# A minibinder against the cell shape-determining protein CcmA

Target, CcmA from Gammaproteobacteria: MKNKFSENVTTLISKSTEINGDLHFSGTLEVEGKIRGNIYADPEVAAEVRIRESGLVQGEIKAPSVIVNGLVEGDIYSSEHIELAAKARVVGNVYYHLIEMVMGSEVNGSLCHRTPAELKPKQLDIQQEVQQDMQQTTVSSEIEAVVVEASKISN

Starting 66-residue minibinder: SSTFKFTKEKQKRMWKKMEKLKEKYGSNFRIVLGGTEEDKKYPKPSKDGKKRFRYNPEDDSLEEIN

The two are predicted to dock like this:
């Protein structure tokens, strides 16, 4: 019994805080301090990262919703919505489905449009793809000849 | 396909084109890119009341959406 708690809990990394390492979070993460590492949202719940004006992230960000008003040195992957506020500075590429930009924001890298499916982390395990193993497998193992014969090409 | 890249040079061109909007609205507006076709037909209301303009990098067009 795994409940998805969709409570809107806010985690604040205060201005005086520096973290070295990766962060895994759910709910809202607000960053006023420094993070030297990657930021990953829990893929099973709605989540938002907010990089405040004083905030610095040196690493990648993967979350459904991202709001930047500080400095990000790394790539951003957002499956739903990105906002770049007036003081946002991104050094890296931004992979987005929907992006809103305020005058003053800067990206030193490319803005790359993707579909939400391309941006979401892959959560499904092998159990739900049993039927697809025979179709998806082009050259995955030494049993390719056996599995491929069932794939309809040869009789 | 989703391989479109909006490089730094293209971003500069976009912002230079937006200078008239800055004169008319100050910095109180947003530029929107992407979204589904449904988002384009039925834009969600702005949460903060800022004017939003959709930019199409293919033809440099602007469209007010709210």
């Amino acid at each position: 019994m795994k409940n998805k708690f969709s409570e809107n809990v806010t985690t604040l990394i205060s201005k005086s805080t520096e973290i070295n390492g990766d962060l895994h979070f759910s709910g809202t993460l607000e960053v006023e301090g420094k993070i030297r590492g990657n930021i990953y949202a829990d893929p099973e719940v709605a989540a938002e990262v907010r990089i405040r004006e004083s905030g610095l992230v040196q690493g990648e960000i993967k979350a459904p919703s991202v709001i930047v008003n500080g400095l990000v040195e790394g790539d951003i992957y957002s499956s739903e919505h990105i906002e770049l506020a007036a003081k946002a500075r991104v050094v890296g590429n931004v992979y987005y489905h929907l992006i809103e930009m305020v005058m003053g924001s800067e990206v030193n890298g490319s803005l790359c449009h993707r579909t939400p499916a391309e941006l979401k982390p892959k959560q499904l395990d092998i159990q739900q793809e049993v039927q697809q193993d025979m179709q998806q497998t082009t050259v995955s193992s030494e049993i390719e000849a056996v599995v491929v014969e069932a794939s309809k090409i040869s009789n | 396909s989703s391989t479109f890249k909006f490089t730094k040079e293209k971003q500069k061109r976009m912002w230079k084109k937006m200078e008239k909007l800055k004169e008319k609205y100050g910095s109180n507006f947003r530029i929107v890119l992407g979204g589904t076709e449904e988002d384009k037909k039925y834009p969600k209301p702005s949460k903060d009341g800022k004017k939003r303009f959709r930019y199409n990098p293919e033809d440099d067009s602007l469209e007010e959406i709210n």

The site is mostly β-strand. The binder's first strand pairs with target I99 and M101, and the following loop meets target H97. Its first helix covers target M101, M103 and V107, its N-terminal loop touches target L111, and its R30 and R52 form salt bridges with the acidic patch of target E83 and E100. Residues numbered above 66 always belong to the target; lower numbers are the binder's unless stated otherwise.

All structures and binding outcomes here are computed predictions, and none has been measured. Each variant is compared with its parent sequence, the best design up to that point.

## The paired strand and its flanks

The first variant is K22A/L33V. In the helix, K22 rests against M103, while L33 on the strand lies against Y96 and I99. The pair is predicted to be unfavorable for binding. V33 keeps those neighbors and its backbone pairing, but A22 hardly reaches M103, and W15 loses V102 and M103 as M18 picks up M103. Two shorter side chains probably cover this hydrophobic surface less fully.

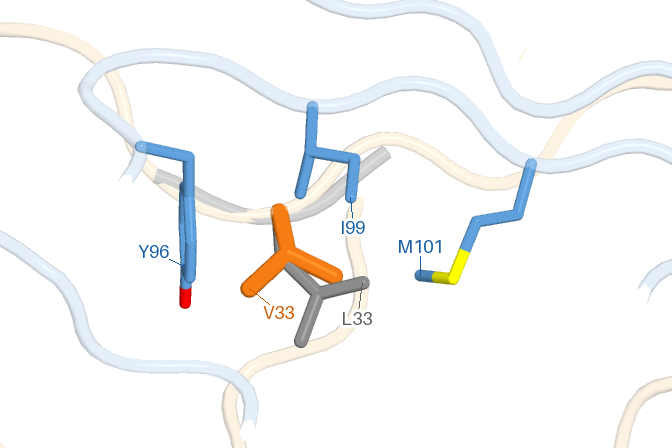
L33V beside target Y96, I99 and M101, with the old side chain gray, the new one orange and target residues blue. Here and below, any dashes link polar atoms that lie close in one sampled model; only those that persist from model to model count as bonds in the text.

In F6Y/K8A/G34D, the loop residue F6 starts on L111, helical K8 on N108, and G34, just past the strand, close to Y96 and H97. Predicted binding worsens. Y6 adds a backbone hydrogen bond to L111, but A8 leaves N108, D34 finds no stable partner, and G35 loses its backbone bond to H97. The loop may need glycine's small size and flexibility at position 34.

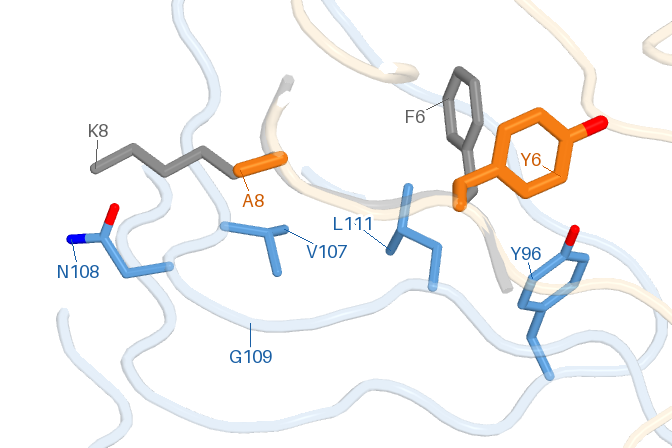
F6Y and K8A near target Y96, N108, G109 and L111.

K5W/Q11Y/G34L replaces the same glycine, along with K5, which grazes S110 and L111, and helical Q11, which lies on V107 and bonds to the G109 backbone. In the model, the binder appears to bind far less tightly. The pose shifts, with W5 on S110 and Y11 against M101, E106 and V107. The G35–H97 bond is again missing, which supports a role for glycine, although the new aromatics may share the blame.

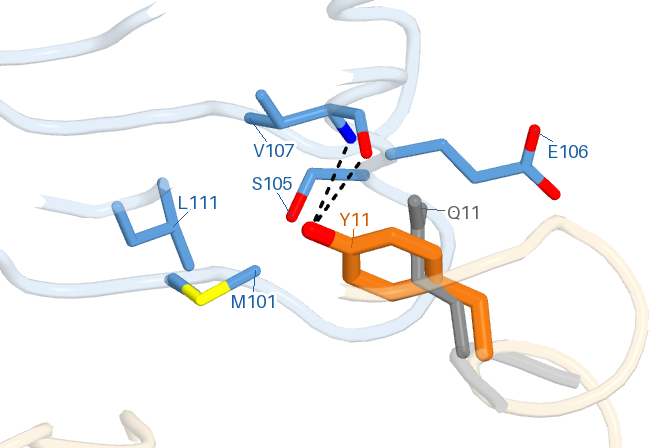
Q11Y near target M101, E106 and V107, with the old binder laid onto the new pose.

K22I/F29M/R30E changes K22 on M103, the strand residue F29 at the edge of M103, and R30, which covers V102 and forms salt bridges with E83 and E100. The design becomes a much weaker binder in the prediction. It docks differently, with the mutated residues near the target's own F5, S6, V9 and T10. Repulsion between E30 and the acidic patch is a plausible cause.

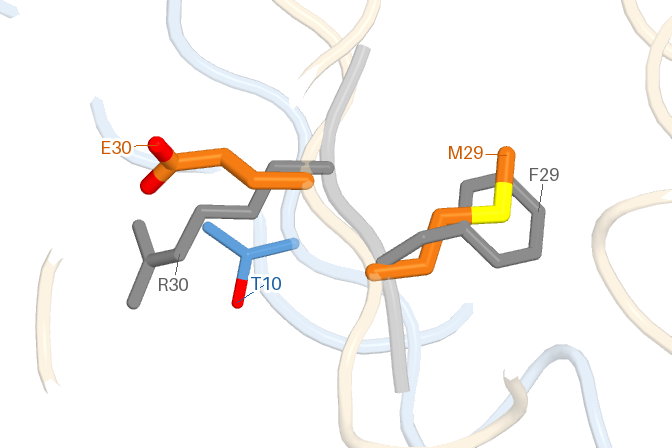
R30E and F29M near target T10, with the old binder laid onto the new pose.

F6W/R30T also removes that salt-bridging arginine, and enlarges the ring on L111. The computed effect on binding is about neutral, so the parent sequence stays. T30 loses both salt bridges, while W6 gains hydrogen bonds to Y96 and the L111 backbone. Either the gains offset the loss, or R30 is dispensable when its replacement is uncharged.

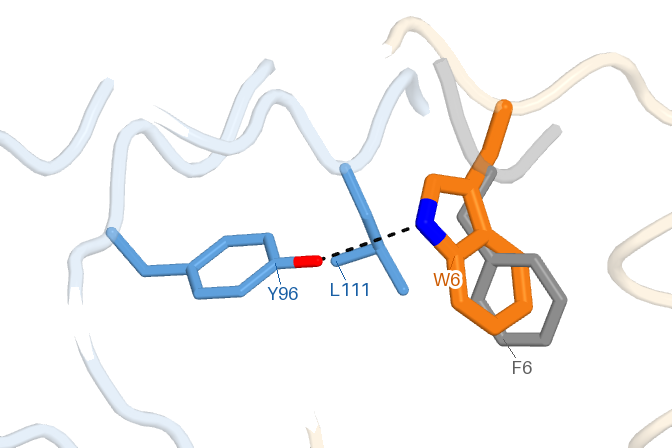
F6W beside target Y96 and L111.

F4M/I31L alters F4, a loop residue that skims L111 and C112, and I31, whose backbone pairs with M101. Predicted binding holds, and the variant is not carried forward. In a shifted pose, L31 keeps the pairing and M4 gains a backbone bond to H113, while W15 leaves V102 and M103. These changes may roughly cancel.

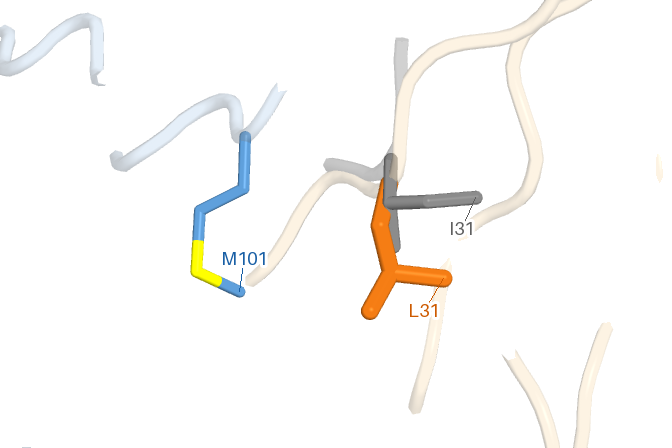
I31L beside target M101.

Q11V/R30H/L33K replaces the glutamine bonded to G109, the arginine at the acidic patch, and the leucine on Y96 and I99. The modelled binder appears to hold the target far less tightly. No reliable pose emerges, so its contacts cannot be read. Placing a charged lysine in a hydrophobic site while removing polar contacts elsewhere would probably be costly.

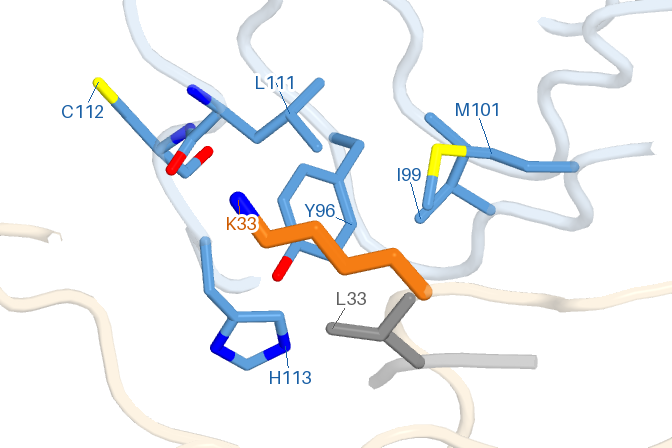
L33K near target Y96, I99, M101 and L111, with the variant laid onto the earlier design's pose.

## The first helix and its neighbors

K5G/F6Y/M14R changes K5 near S110, F6 on L111, and helical M14 on M101. With these mutations, the design is predicted to become a weaker binder. Y6 and R14 keep the old partners, but G5 has no lasting contact, the pose moves, and W15 loses V102 and M103. Arginine may suit M101 poorly, or glycine may loosen the loop.

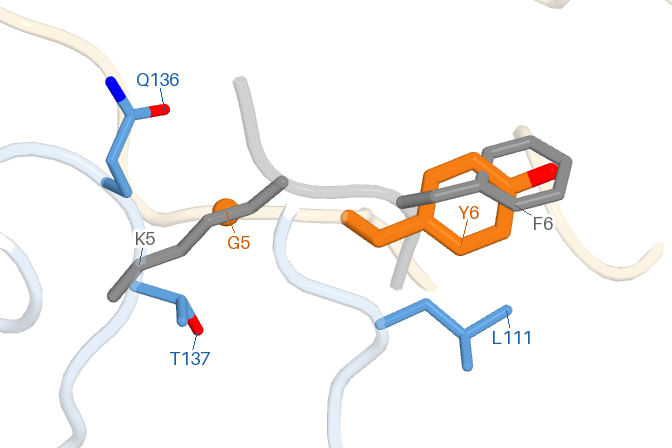
F6Y and K5G with target L111, Q136 and T137, the old binder laid onto the new pose.

In F4L/K8F/Q11R, the outgoing residues are the lightly engaged F4, K8 on N108, and Q11 on V107 and G109. The prediction is unfavorable. L4 has no settled contact, F8 turns to V146, and R11 bonds to the V107 and G109 backbones but no longer packs against V107. The extra hydrogen bond may not repay the lost packing, which also includes W15 against V102 and M103.

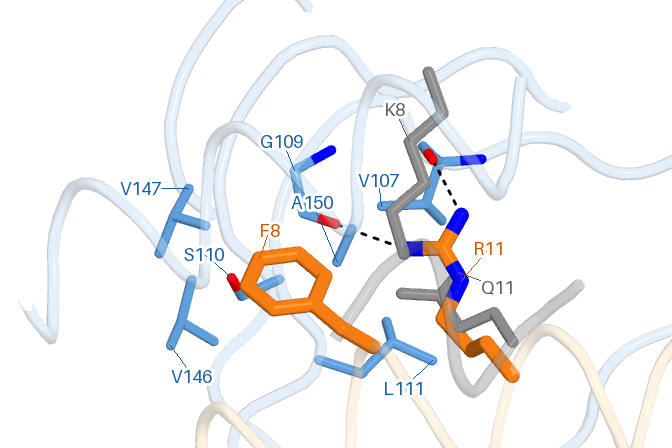
Q11R and K8F near target V107, G109 and V146, with the old binder laid onto the new pose.

F4Q/Q11K/L33A revisits F4 and Q11 and trims the leucine lying on Y96 and I99. Computed binding worsens. Q4 remains marginal, and K11 makes the same bonds as R11 did. A33 retains the backbone pairing but loses its side-chain packing, suggesting that this position needs hydrophobic bulk as well.

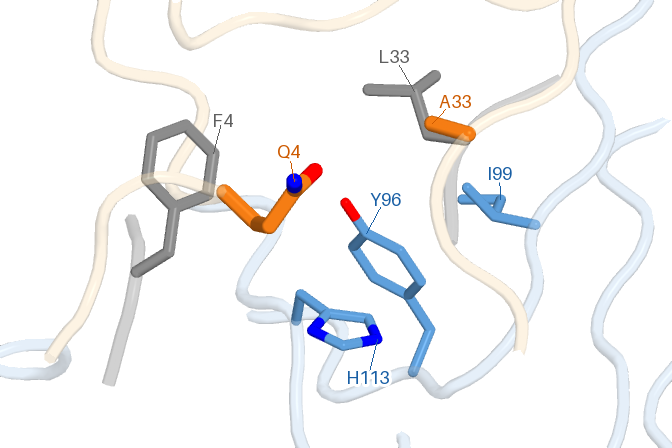
L33A and F4Q near target Y96, I99 and H113, with the old binder laid onto the new pose.

F6M/K22E/I31M changes the residues that meet L111, M103 and the M101 backbone, respectively. In the model, the binder appears to bind more tightly, and this variant becomes the parent sequence. All three keep their partners, and M6 adds a backbone bond to L111. S2 and F4 now engage H113 and T3 meets R114, although W15 leaves V102 and M103. A better-seated N-terminal loop is a likely explanation, but no single mutation can be credited.

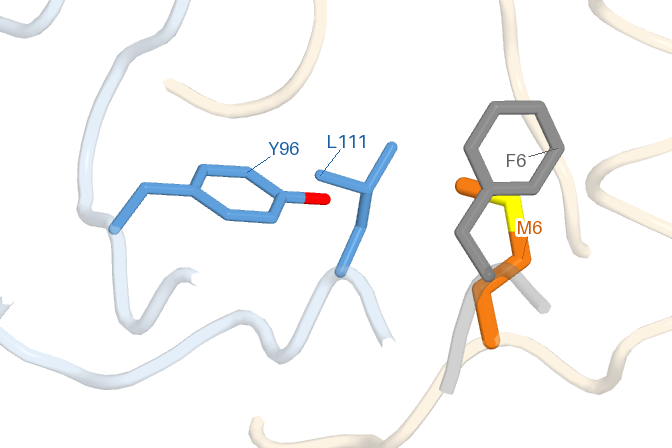
F6M beside target Y96 and L111.

Next comes T3N/Q11M/W15R. In the new parent sequence, T3 touches R114, Q11 lies along S110 and bonds to the G109 and L111 backbones, and W15 covers M101 and S105. The design is predicted to become neither a tighter nor a weaker binder, and is not kept. N3 adds a hydrogen bond to E118, M11 trades polar bonds for packing against V107 and L111, and R15 disengages. The gains may mask the loss of tryptophan.

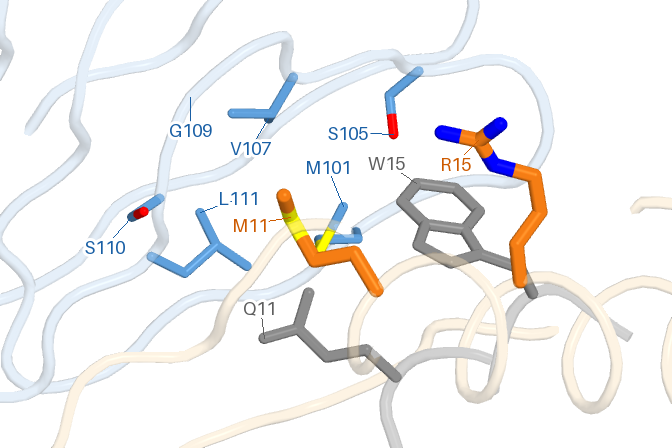
Q11M and W15R near target M101, S105, V107 and L111.

## The N-terminal loop and the H97 edge

K5T/D39E replaces K5, now against S110 and C112, and D39 in the second helix, which only brushes H97. The pair is computed to be favorable, and both mutations enter the parent sequence. T5 keeps C112, while E39 hydrogen-bonds to H97. Glutamate's extra methylene plausibly supplies the reach, though threonine may also help by favoring an extended backbone.

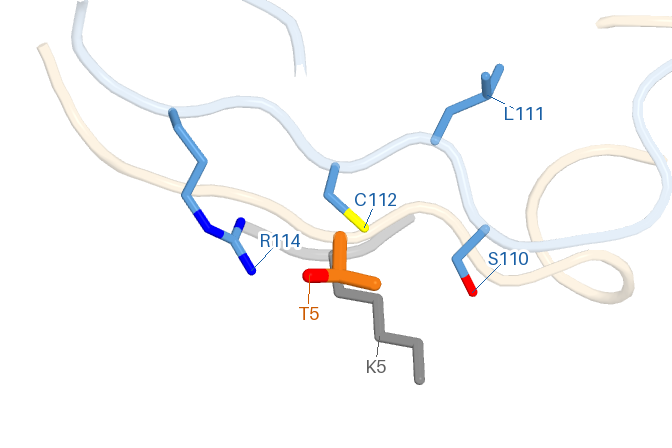
K5T near target S110, C112 and R114, with the old binder laid onto the new pose.

S1G/T7S/M31I changes two peripheral loop residues, S1 near H113 and T115 and T7 near S110, and restores isoleucine where M31 pairs with M101. Predicted binding worsens. I31 gains packing against M101 and W15 replaces M18 on M103, while T36 loses H97. These contacts do not clearly explain the decline.

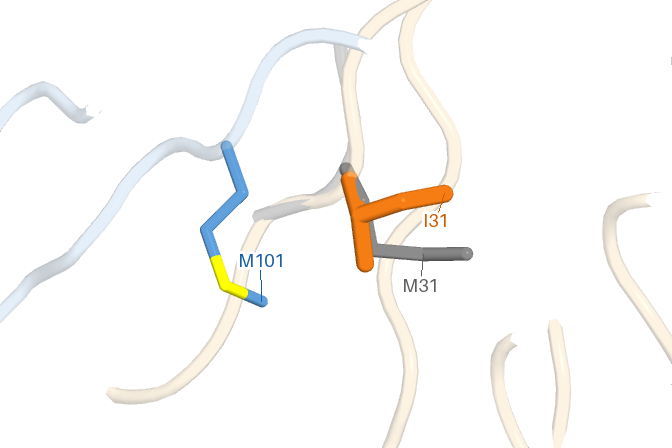
M31I beside target M101.

V32Y/G35Q enlarges V32, a strand residue resting on E100, and G35, which bonds to the H97 backbone. The modelled binder appears to bind much less tightly. Y32 adds a hydrogen bond to E100, but Q35 and T36 both lose H97. As at position 34, replacing glycine probably distorts the loop, though tyrosine's bulk may contribute.

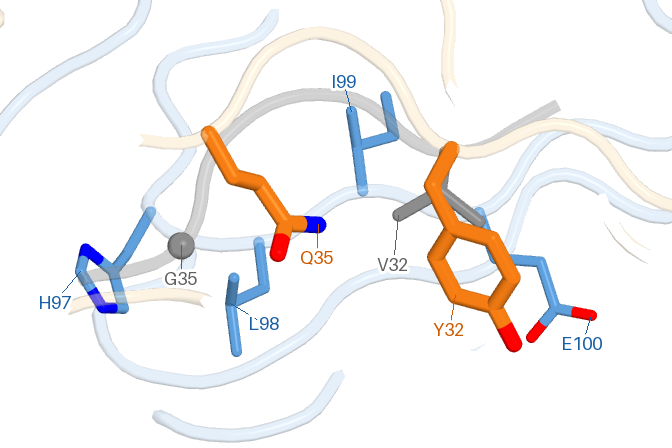
V32Y and G35Q along target H97, L98, I99 and E100.

T3N/F4Y/K10Q alters T3 on R114, F4, now paired with the H113 backbone, and helical K10, which has no regular partner. The design becomes a tighter binder in the prediction and takes over as the parent sequence. N3 keeps R114 and bonds to E118 and the T115 backbone. Y4 adds packing against H113 and a backbone bond to R114, T5 also bonds to R114, and M31 settles against M101. The expanded polar network probably accounts for much of the gain.

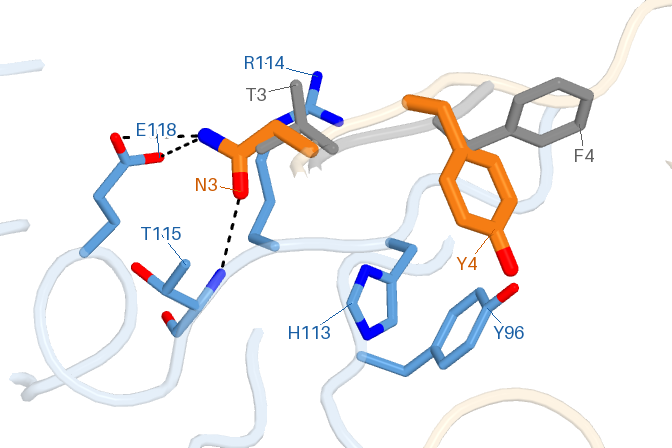
F4Y and T3N near target H113, R114, T115 and E118.

S1E/L33F/E39K changes the peripheral S1, the leucine now on Y96, I99 and M101, and the glutamate bonded to H97. The prediction is strongly unfavorable. E1 stays marginal and K39 loses H97. F33 keeps leucine's partners, but M14 leaves L111, W15 leaves V107, and M31 no longer packs against M101. The larger ring may wedge the surfaces apart, compounding the lost hydrogen bond.

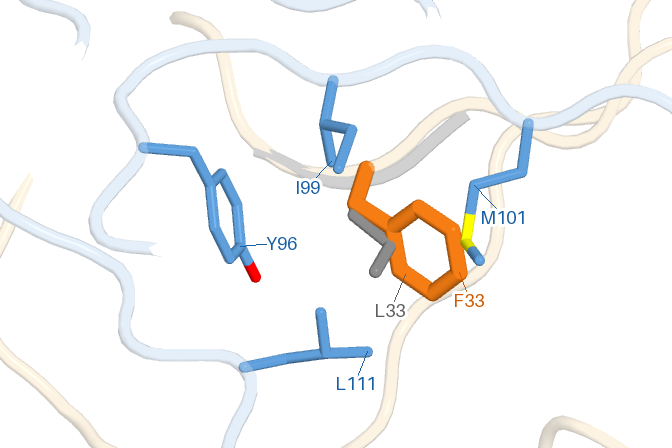
L33F among target Y96, I99, M101 and L111.

## The interface as a whole

The best design carries T3N/F4Y/K5T/F6M/K10Q/K22E/I31M/D39E. It is predicted to bind far better than the starting design, with a confidently modelled interface.

Final sequence: SSNYTMTKEQQKRMWKKMEKLEEKYGSNFRMVLGGTEEEKKYPKPSKDGKKRFRYNPEDDSLEEIN

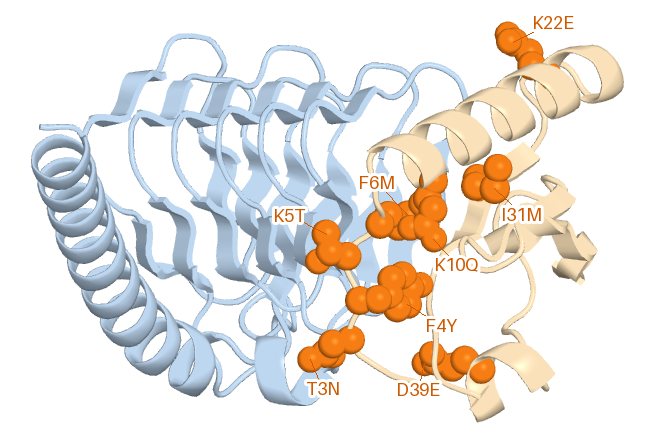
The final complex, with the target pale blue, the binder pale orange and side chains that differ from the start as orange spheres.

The predictions favor a binder that pairs its backbone with two stretches of CcmA: positions 31, 33 and 35 with M101, I99 and H97, and positions 4 and 6 with H113 and L111. Since mutations always came in groups, the side-chain preferences are inferences. Leucine suits position 33, with methionines at 6, 14, 18 and 31 and tryptophan at 15 covering the hydrophobic surface around M101, M103 and L111.

Around that core, the models favor N3, Y4 and T5 along H113 to E118, and a glutamate at 39 long enough to reach H97. Q11 bonds to exposed target backbone, and R30 and R52 complement the acidic patch, although Q11, W15 and R30 were each replaced in a variant with no net predicted loss.

The predictions argue against replacing G34 or G35, making position 33 smaller, aromatic or charged, putting an acid at 30, or placing a positive charge at 11, 14 or 39.